# Changing a minibinder against a Streptomyces hemerythrin-like protein

The target is a hemerythrin-like domain-containing protein from Streptomyces, possibly just one domain of it: MSPEDEATAHLLVTAAFHDAAARADEQGDPSIGDFSRAVLRQFEEHQHLEGALYAVVMRYAQEHASPEDVAALRRWMGEVTGS

The starting design is a helical minibinder of 94 residues: MSKKELIKEAKKILKDLKKLAKKFKKEKKKAEKAGDEDELFVVKFDIKYVTKLIKKLDDILKDNDGDISDDEEKILVNLNFQAKLFLFMFAPNN

The predicted pose of the binder on its target:
Amino acid sequence: MSPEDEATAHLLVTAAFHDAAARADEQGDPSIGDFSRAVLRQFEEHQHLEGALYAVVMRYAQEHASPEDVAALRRWMGEVTGS
Amino acid sequence: MSKKELIKEAKKILKDLKKLAKKFKKEKKKAEKAGDEDELFVVKFDIKYVTKLIKKLDDILKDNDGDISDDEEKILVNLNFQAKLFLFMFAPNN
Repeated sequence: MSPEDEATAHLLVTAAFHDAAARADEQGDPSIGDFSRAVLRQFEEHQHLEGALYAVVMRYAQEHASPEDVAALRRWMGEVTGS
Repeated sequence: MSKKELIKEAKKILKDLKKLAKKFKKEKKKAEKAGDEDELFVVKFDIKYVTKLIKKLDDILKDNDGDISDDEEKILVNLNFQAKLFLFMFAPNN
């Protein structure tokens, strides 16, 4: 696993769930906001996401990240979800 | 939240996930037609995971039909949150 790809992927995971939390807070849904923050804490501690949450990160990156960063995330996702 | 309320919430979530899965399948056909390999990869990924969520929820709801264990309740709470976050992130903005 490329250390550069892993670093890029971790930044995108962080960005995706920070975005989810901010949007949930703006819409007055504190339970989704709190869950998004809990997901991020678990990821920071264990480097693991619940399966469906990988798709959330991938879609976030497709909409907000450069093609190069999306490619890095794809490689990382193949390693962590395929293993 | 009571076990019965949790199950009722899960059934509503299932309906929304199935609608979203149908939308993803249409997006997949569009990406195939356009030759958009990047979008095709992403939408296949979306379909994979929404389908897993649907199956996990369906399995808990089908096999237990309103009489779930405390351990199954904890699993369902987590699944409902995953699904709500998934739906939240894929819902149209504004």

The binder's second helix lies along the target's Gly51 to Gln62, reaching Arg74 and Met77 and pairing acidic side chains with Arg59 and Arg74. Its third helix covers a largely nonpolar patch around the target's Phe17, Ala20, Ile32, Phe35 and Leu53. All structures and effects on binding described here are computed, not measured.

## F90N

What happens when the binder's Phe90, which rests against the target's Arg59, becomes asparagine? The design ranks far higher, and F90N is carried forward. Asn90 only grazes Arg59, and the binder loses some contact with the target's Ile32 and Ala55. The contacts don't explain the gain, though a small polar residue may suit this charged edge better than a greasy ring.

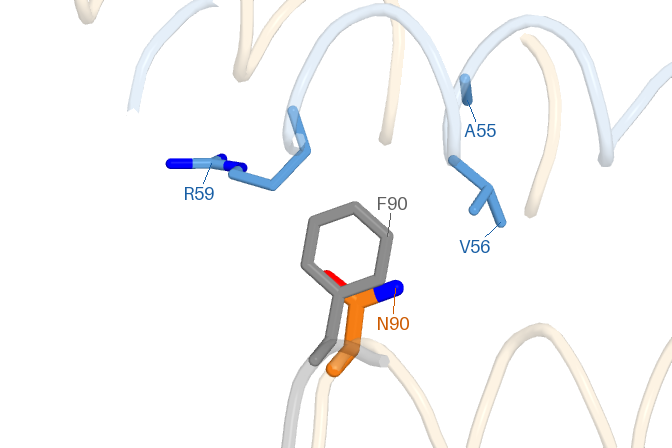
F90N near the target's Ala55, Val56 and Arg59, with the old side chain gray, the new one orange and target residues blue. In every panel, a dashed line is a polar contact in that particular model; a bond that most other predictions lack is treated as absent in the text.

## F24L and F88W

The binder's Phe24 only brushes the target's Arg59, while Phe88 sits against the target's Arg23, Ala24, Gln27 and Ile32. How do leucine and tryptophan compare? The pair is expected to reduce affinity sharply and is dropped. Trp88 makes a backbone hydrogen bond to Arg23 but leaves Gln27, and Leu24 stays peripheral. The larger ring may fit poorly, or F24L may disturb the binder's own packing.

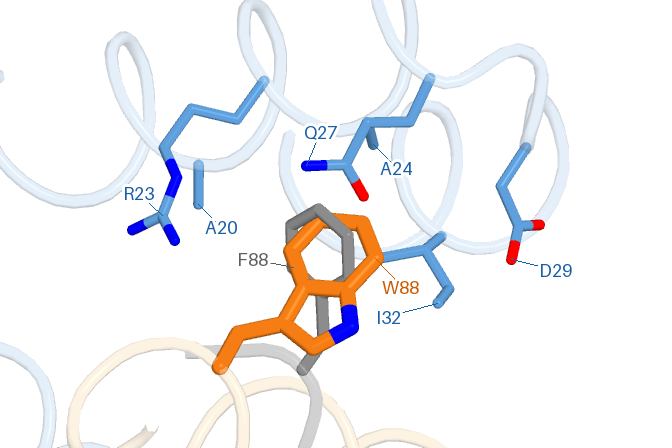
F88W beside the target's Arg23, Ala24, Gln27 and Ile32.

## Y49H and L85T

What if the binder's Tyr49, lying over the target's Gly51, Ala52 and Ala55, becomes histidine, while Leu85, among the target's Phe17, Phe35 and Leu53, becomes threonine? This design ranks far lower, so neither change stays. His49 hydrogen-bonds to the Gly51 backbone, but Thr85 no longer reaches Phe17. A short, polar side chain in such an oily spot is a plausible culprit, although the histidine may share the blame.

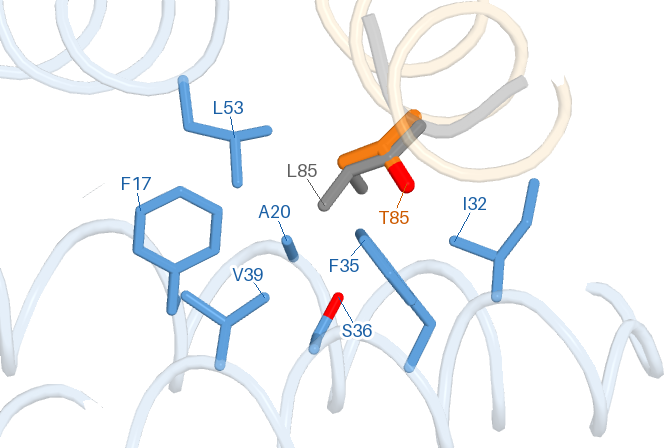
L85T among the target's Phe17, Phe35 and Leu53.

## N78Y

The binder's Asn78 makes only glancing contact with the target's Phe35 and Glu50. What does tyrosine do there? It is expected to enhance affinity, and N78Y joins the best design so far. Tyr78 settles against both residues, and the binder's Gln82 gains a hydrogen bond to the backbone of the target's Ala52. The ring probably helps by covering surface that asparagine is too short to reach.

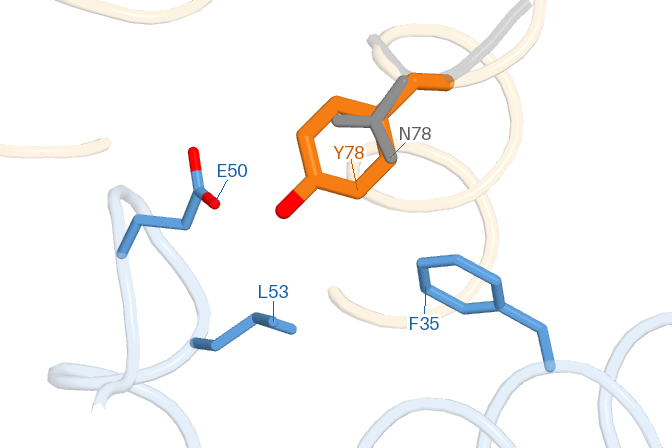
N78Y next to the target's Phe35, Glu50 and Leu53.

## F45M and F81Q

The binder's Phe45 nestles among the target's Tyr54, Ala55, Met58 and Met77, and Phe81 meets the target's Ser31 and Phe35. How do methionine and glutamine fare in their places? The design ranks lower and is set aside. In this model Met45 loses Met58 and Met77, and Gln81 keeps only Phe35. Thinner packing may account for the drop, but it can't be assigned to either change.

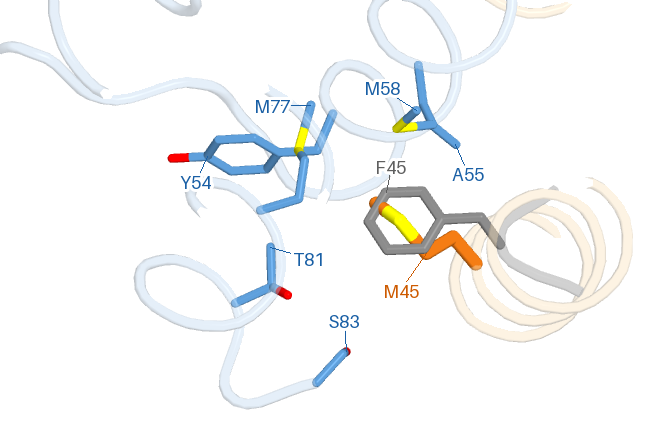
F45M facing the target's Tyr54, Ala55, Met58 and Met77.

## F45M, Y49E and A83S

What if F45M comes with Y49E and A83S instead? The binder's Tyr49 now touches the target's Gly51, Ala52, Tyr54 and Ala55, next to Phe45's pocket, and the binder's Ala83 has no lasting contact. The ranking hardly moves, and the changes are not kept. This time Met45 retains all of phenylalanine's partners. Glu49 gives up Tyr54 but hydrogen-bonds to the Ala52 backbone, while the binder's Gln82 loses its own bond there, so gains and losses may cancel.

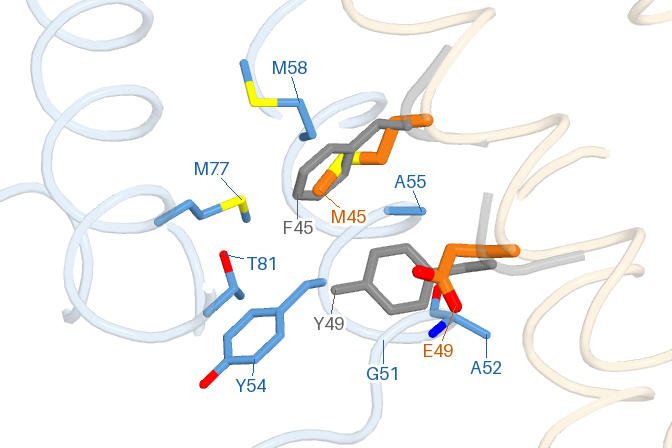
F45M and Y49E along the target's Gly51, Ala52, Tyr54, Ala55, Met58 and Met77.

## F41Y and Q82Y

The binder's Phe41 leans on the target's Met58 and Arg74, and Gln82 touches the target's Leu53 and bonds to the Ala52 backbone. What does tyrosine at both positions bring? Predicted affinity falls steeply, and the pair is discarded. Tyr41 keeps the same partners, while Tyr82 meets the target's Glu50 and Leu53 without the hydrogen bond. The binder's Tyr78 also comes off the target's Phe35, which suggests that the neighboring rings crowd each other.

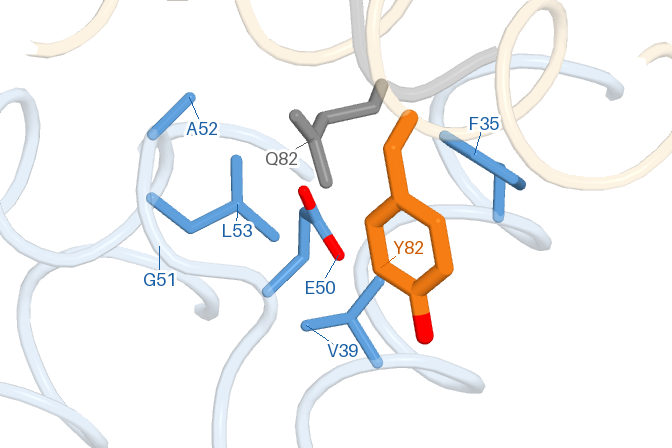
Q82Y near the target's Phe35, Glu50, Ala52 and Leu53.

## F81V and M89F

How does the design respond to valine for the binder's Phe81, beside the target's Ser31 and Phe35, and phenylalanine for Met89, against the target's Ala20 and Val56? It ranks far lower, leaving the best design so far untouched. Val81 holds only Phe35, and Phe89 extends to the target's Tyr60. Farther away, the binder loses contacts with the target's Tyr54 and Met58. A rigid ring at 89 may shift the binder, though valine's part can't be separated out.

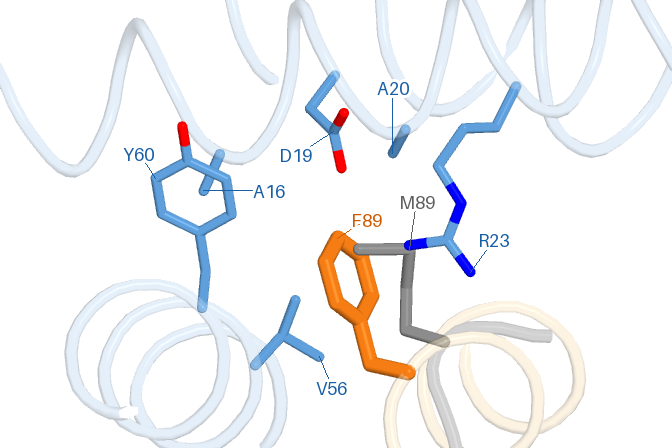
M89F beside the target's Ala20, Val56 and Tyr60.

## F45M, D46E and Y49E

The binder's Asp46 forms a salt bridge with the target's Arg59, between Phe45 in the Met58 and Met77 pocket and Tyr49 over the Gly51 to Ala55 stretch. What happens when D46E accompanies F45M and Y49E? The trio is expected to enhance affinity, and all three are carried forward.

Met45 fills the same pocket, Glu46 keeps the salt bridge, and Glu49 hydrogen-bonds to the backbone of the target's Ala52. The earlier design with F45M and Y49E made no headway, so glutamate's longer reach toward Arg59 may matter. That design also carried A83S, however, so the comparison is imperfect.

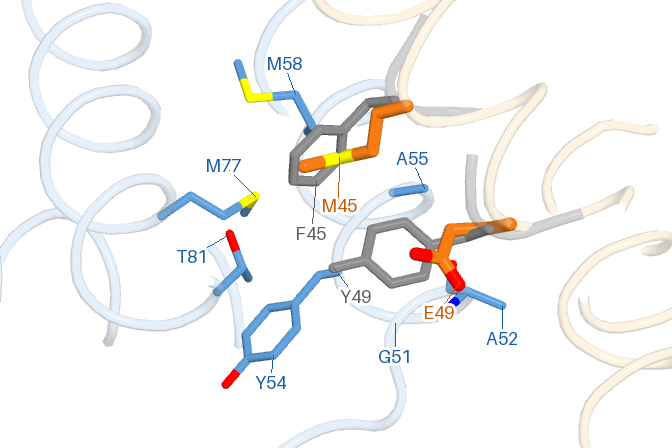
F45M and Y49E with the target's Gly51, Ala52, Tyr54, Ala55, Met58 and Met77.

## F81Q and Q82L

The binder's Gln82 now touches only the target's Glu50, while Phe81 still meets the target's Ser31 and Phe35. What comes of putting glutamine at 81 and leucine at 82? The design ranks higher and becomes the best design so far. Gln81 stays on Phe35, and Leu82 spans Phe35, Glu50 and the target's Leu53. Leucine probably fills this nonpolar spot without tyrosine's bulk. F81Q also appeared in a lower-ranked design, which hints that leucine drives the gain, though neither is tested alone.

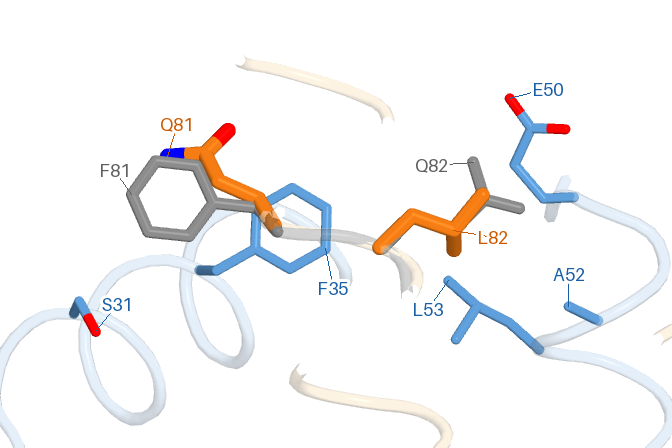
Q82L and F81Q around the target's Ser31, Phe35, Glu50 and Leu53.

## F88L

What does leucine do in place of the binder's Phe88, which now covers the target's Ala20, Arg23, Ala24, Gln27 and Ile32? Predicted affinity is about the same, and phenylalanine stays. Leu88 reaches only Arg23 and Ala24, but the binder's Lys84 picks up Ile32 and a salt bridge with the target's Asp29, perhaps making up the difference.

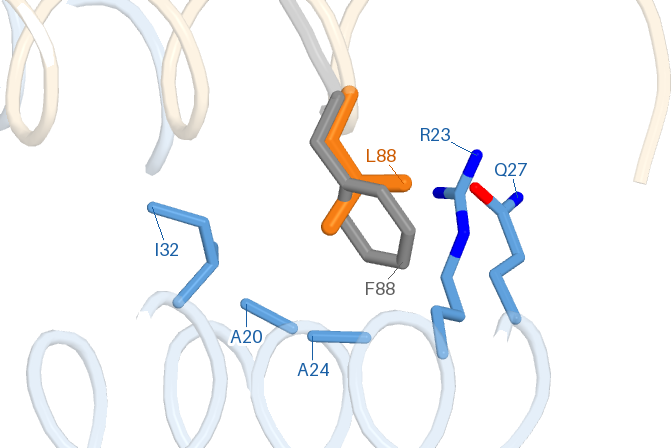
F88L against the target's Ala20, Arg23, Ala24, Gln27 and Ile32.

## D71E

Does it matter if the binder's Asp71, which has no persistent contact with the target, becomes glutamate? The ranking is essentially unchanged, and the change is left behind. Glu71 keeps the same charge and is equally out of reach.

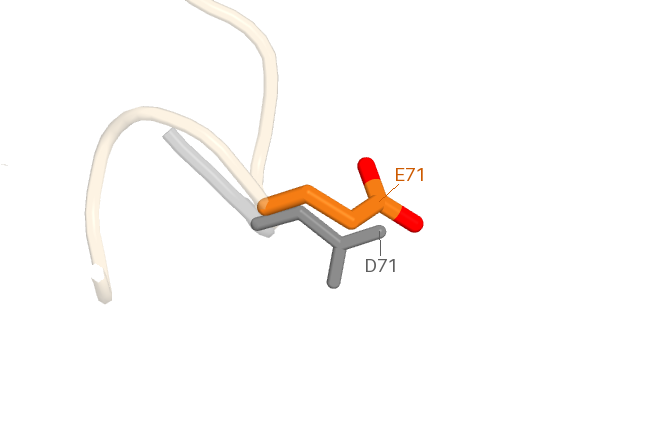
D71E, with no target residue close enough to show.

## L87I

The binder's Leu87 sits among interface residues without engaging the target itself. How does isoleucine compare? It ranks about level and is not adopted. Ile87 also stays clear of the target, and the similar side chain probably serves the helix equally well.

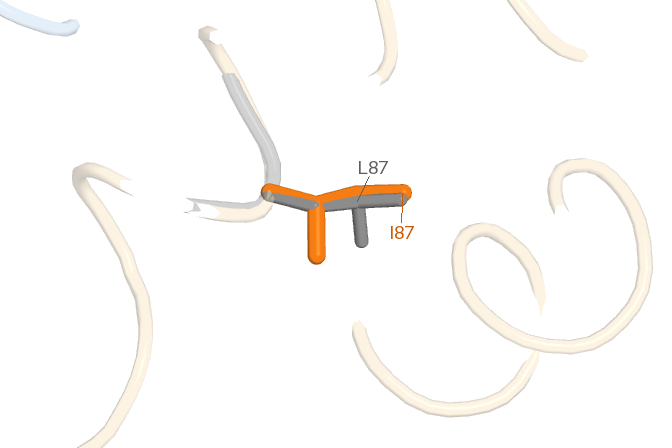
L87I, with no target residue near enough to draw.

## K44N, D63E and A83S

None of the binder's Lys44, Asp63 and Ala83 holds on to the target. What follows when they become asparagine, glutamate and serine? Little changes in predicted affinity, so the originals remain. The replacements form no lasting contacts either, which likely explains the flat result.

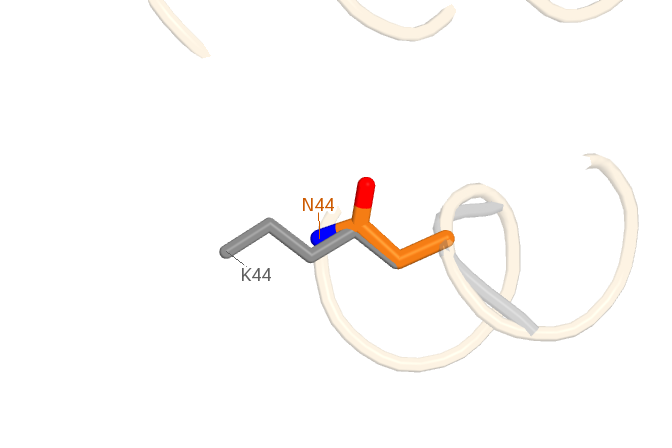
K44N, with no target residue in range.

## E39D, L53A and M89W

The binder's Glu39 pairs with the target's Arg59, its Leu53 skims the target's Ala52, and its Met89 lies against the target's Ala20 and Val56. How do aspartate, alanine and tryptophan fare? Together they are expected to reduce affinity greatly, and they are dropped.

Asp39 keeps the salt bridge, Ala53 falls out of contact, and Trp89 reaches the target's Tyr60. As with phenylalanine at 89, the binder's residue 45 loses the target's Met58. The repeat suggests that a ring at 89 disturbs the fit, although L53A could also loosen the binder's own packing.

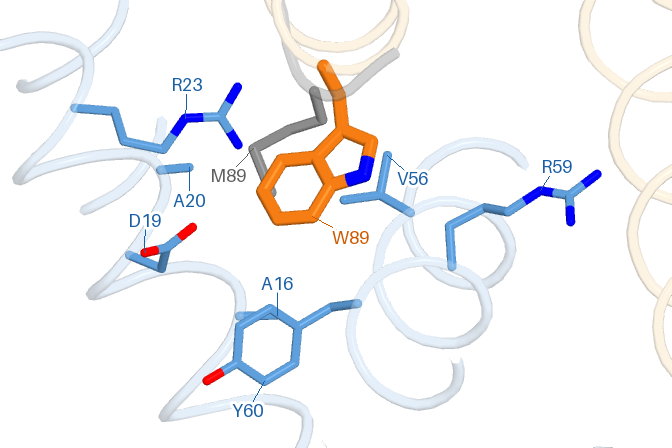
M89W near the target's Ala20, Val56, Arg59 and Tyr60.

## K48V and I60F

What about valine for the binder's Lys48 and phenylalanine for Ile60, neither of which now makes regular contact with the target? The design ranks about the same and is not kept. Both new side chains stay off the interface, so their greasy surface probably has nothing to offer the target.

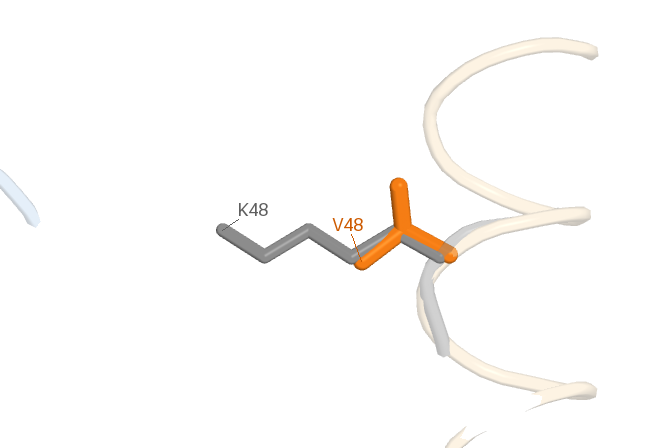
K48V, with no target residue close enough to appear.

## L57Y and A83S

The binder's Leu57 and Ala83 both lack a stable partner on the target. What do tyrosine and serine do? No real shift in affinity is expected, and the best design so far stands. Neither replacement finds a partner, and the binder seems to accommodate both.

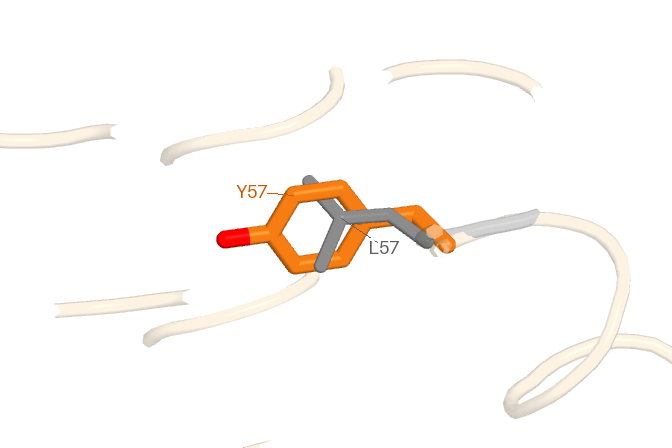
L57Y, with no target residue nearby to draw.

## The final design

The best design overall carries F45M, D46E, Y49E, N78Y, F81Q, Q82L and F90N. It ranks far higher than the start, and its interface is predicted with confidence.

Its sequence is: MSKKELIKEAKKILKDLKKLAKKFKKEKKKAEKAGDEDELFVVKMEIKEVTKLIKKLDDILKDNDGDISDDEEKILVYLNQLAKLFLFMNAPNN

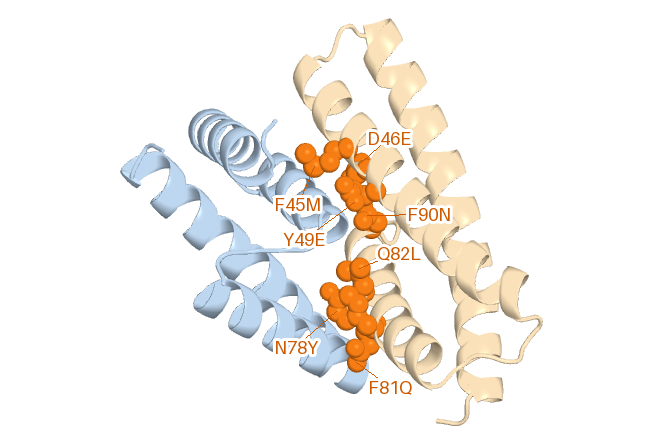
The final complex, with the target pale blue, the binder pale orange and the side chains that differ from the start as orange spheres.

## What this target wants from a binder

On the binder's third helix, the predictions favor nonpolar side chains of well-matched size. Tyr78, Leu82 and Leu85 cover the patch around the target's Phe35 and Leu53, with Gln81 alongside. Flexible Met89 fits against the target's Ala20 and Val56, and either phenylalanine or leucine serves at 88. At 90, near the target's Arg59, asparagine is strongly preferred to phenylalanine.

On the second helix, they favor hydrophobic residues at 41, 42 and 45 around the target's Met58, flanked by acids. The binder's Asp38 pairs with the target's Arg74, Glu39 and Glu46 pair with Arg59, and Glu49 bonds to the Ala52 backbone.

The predictions argue against rings at binder position 89, tryptophan at 88, tyrosine at 82 and threonine at 85, though each was tried only alongside other changes. Changes confined to positions away from the interface make little predicted difference.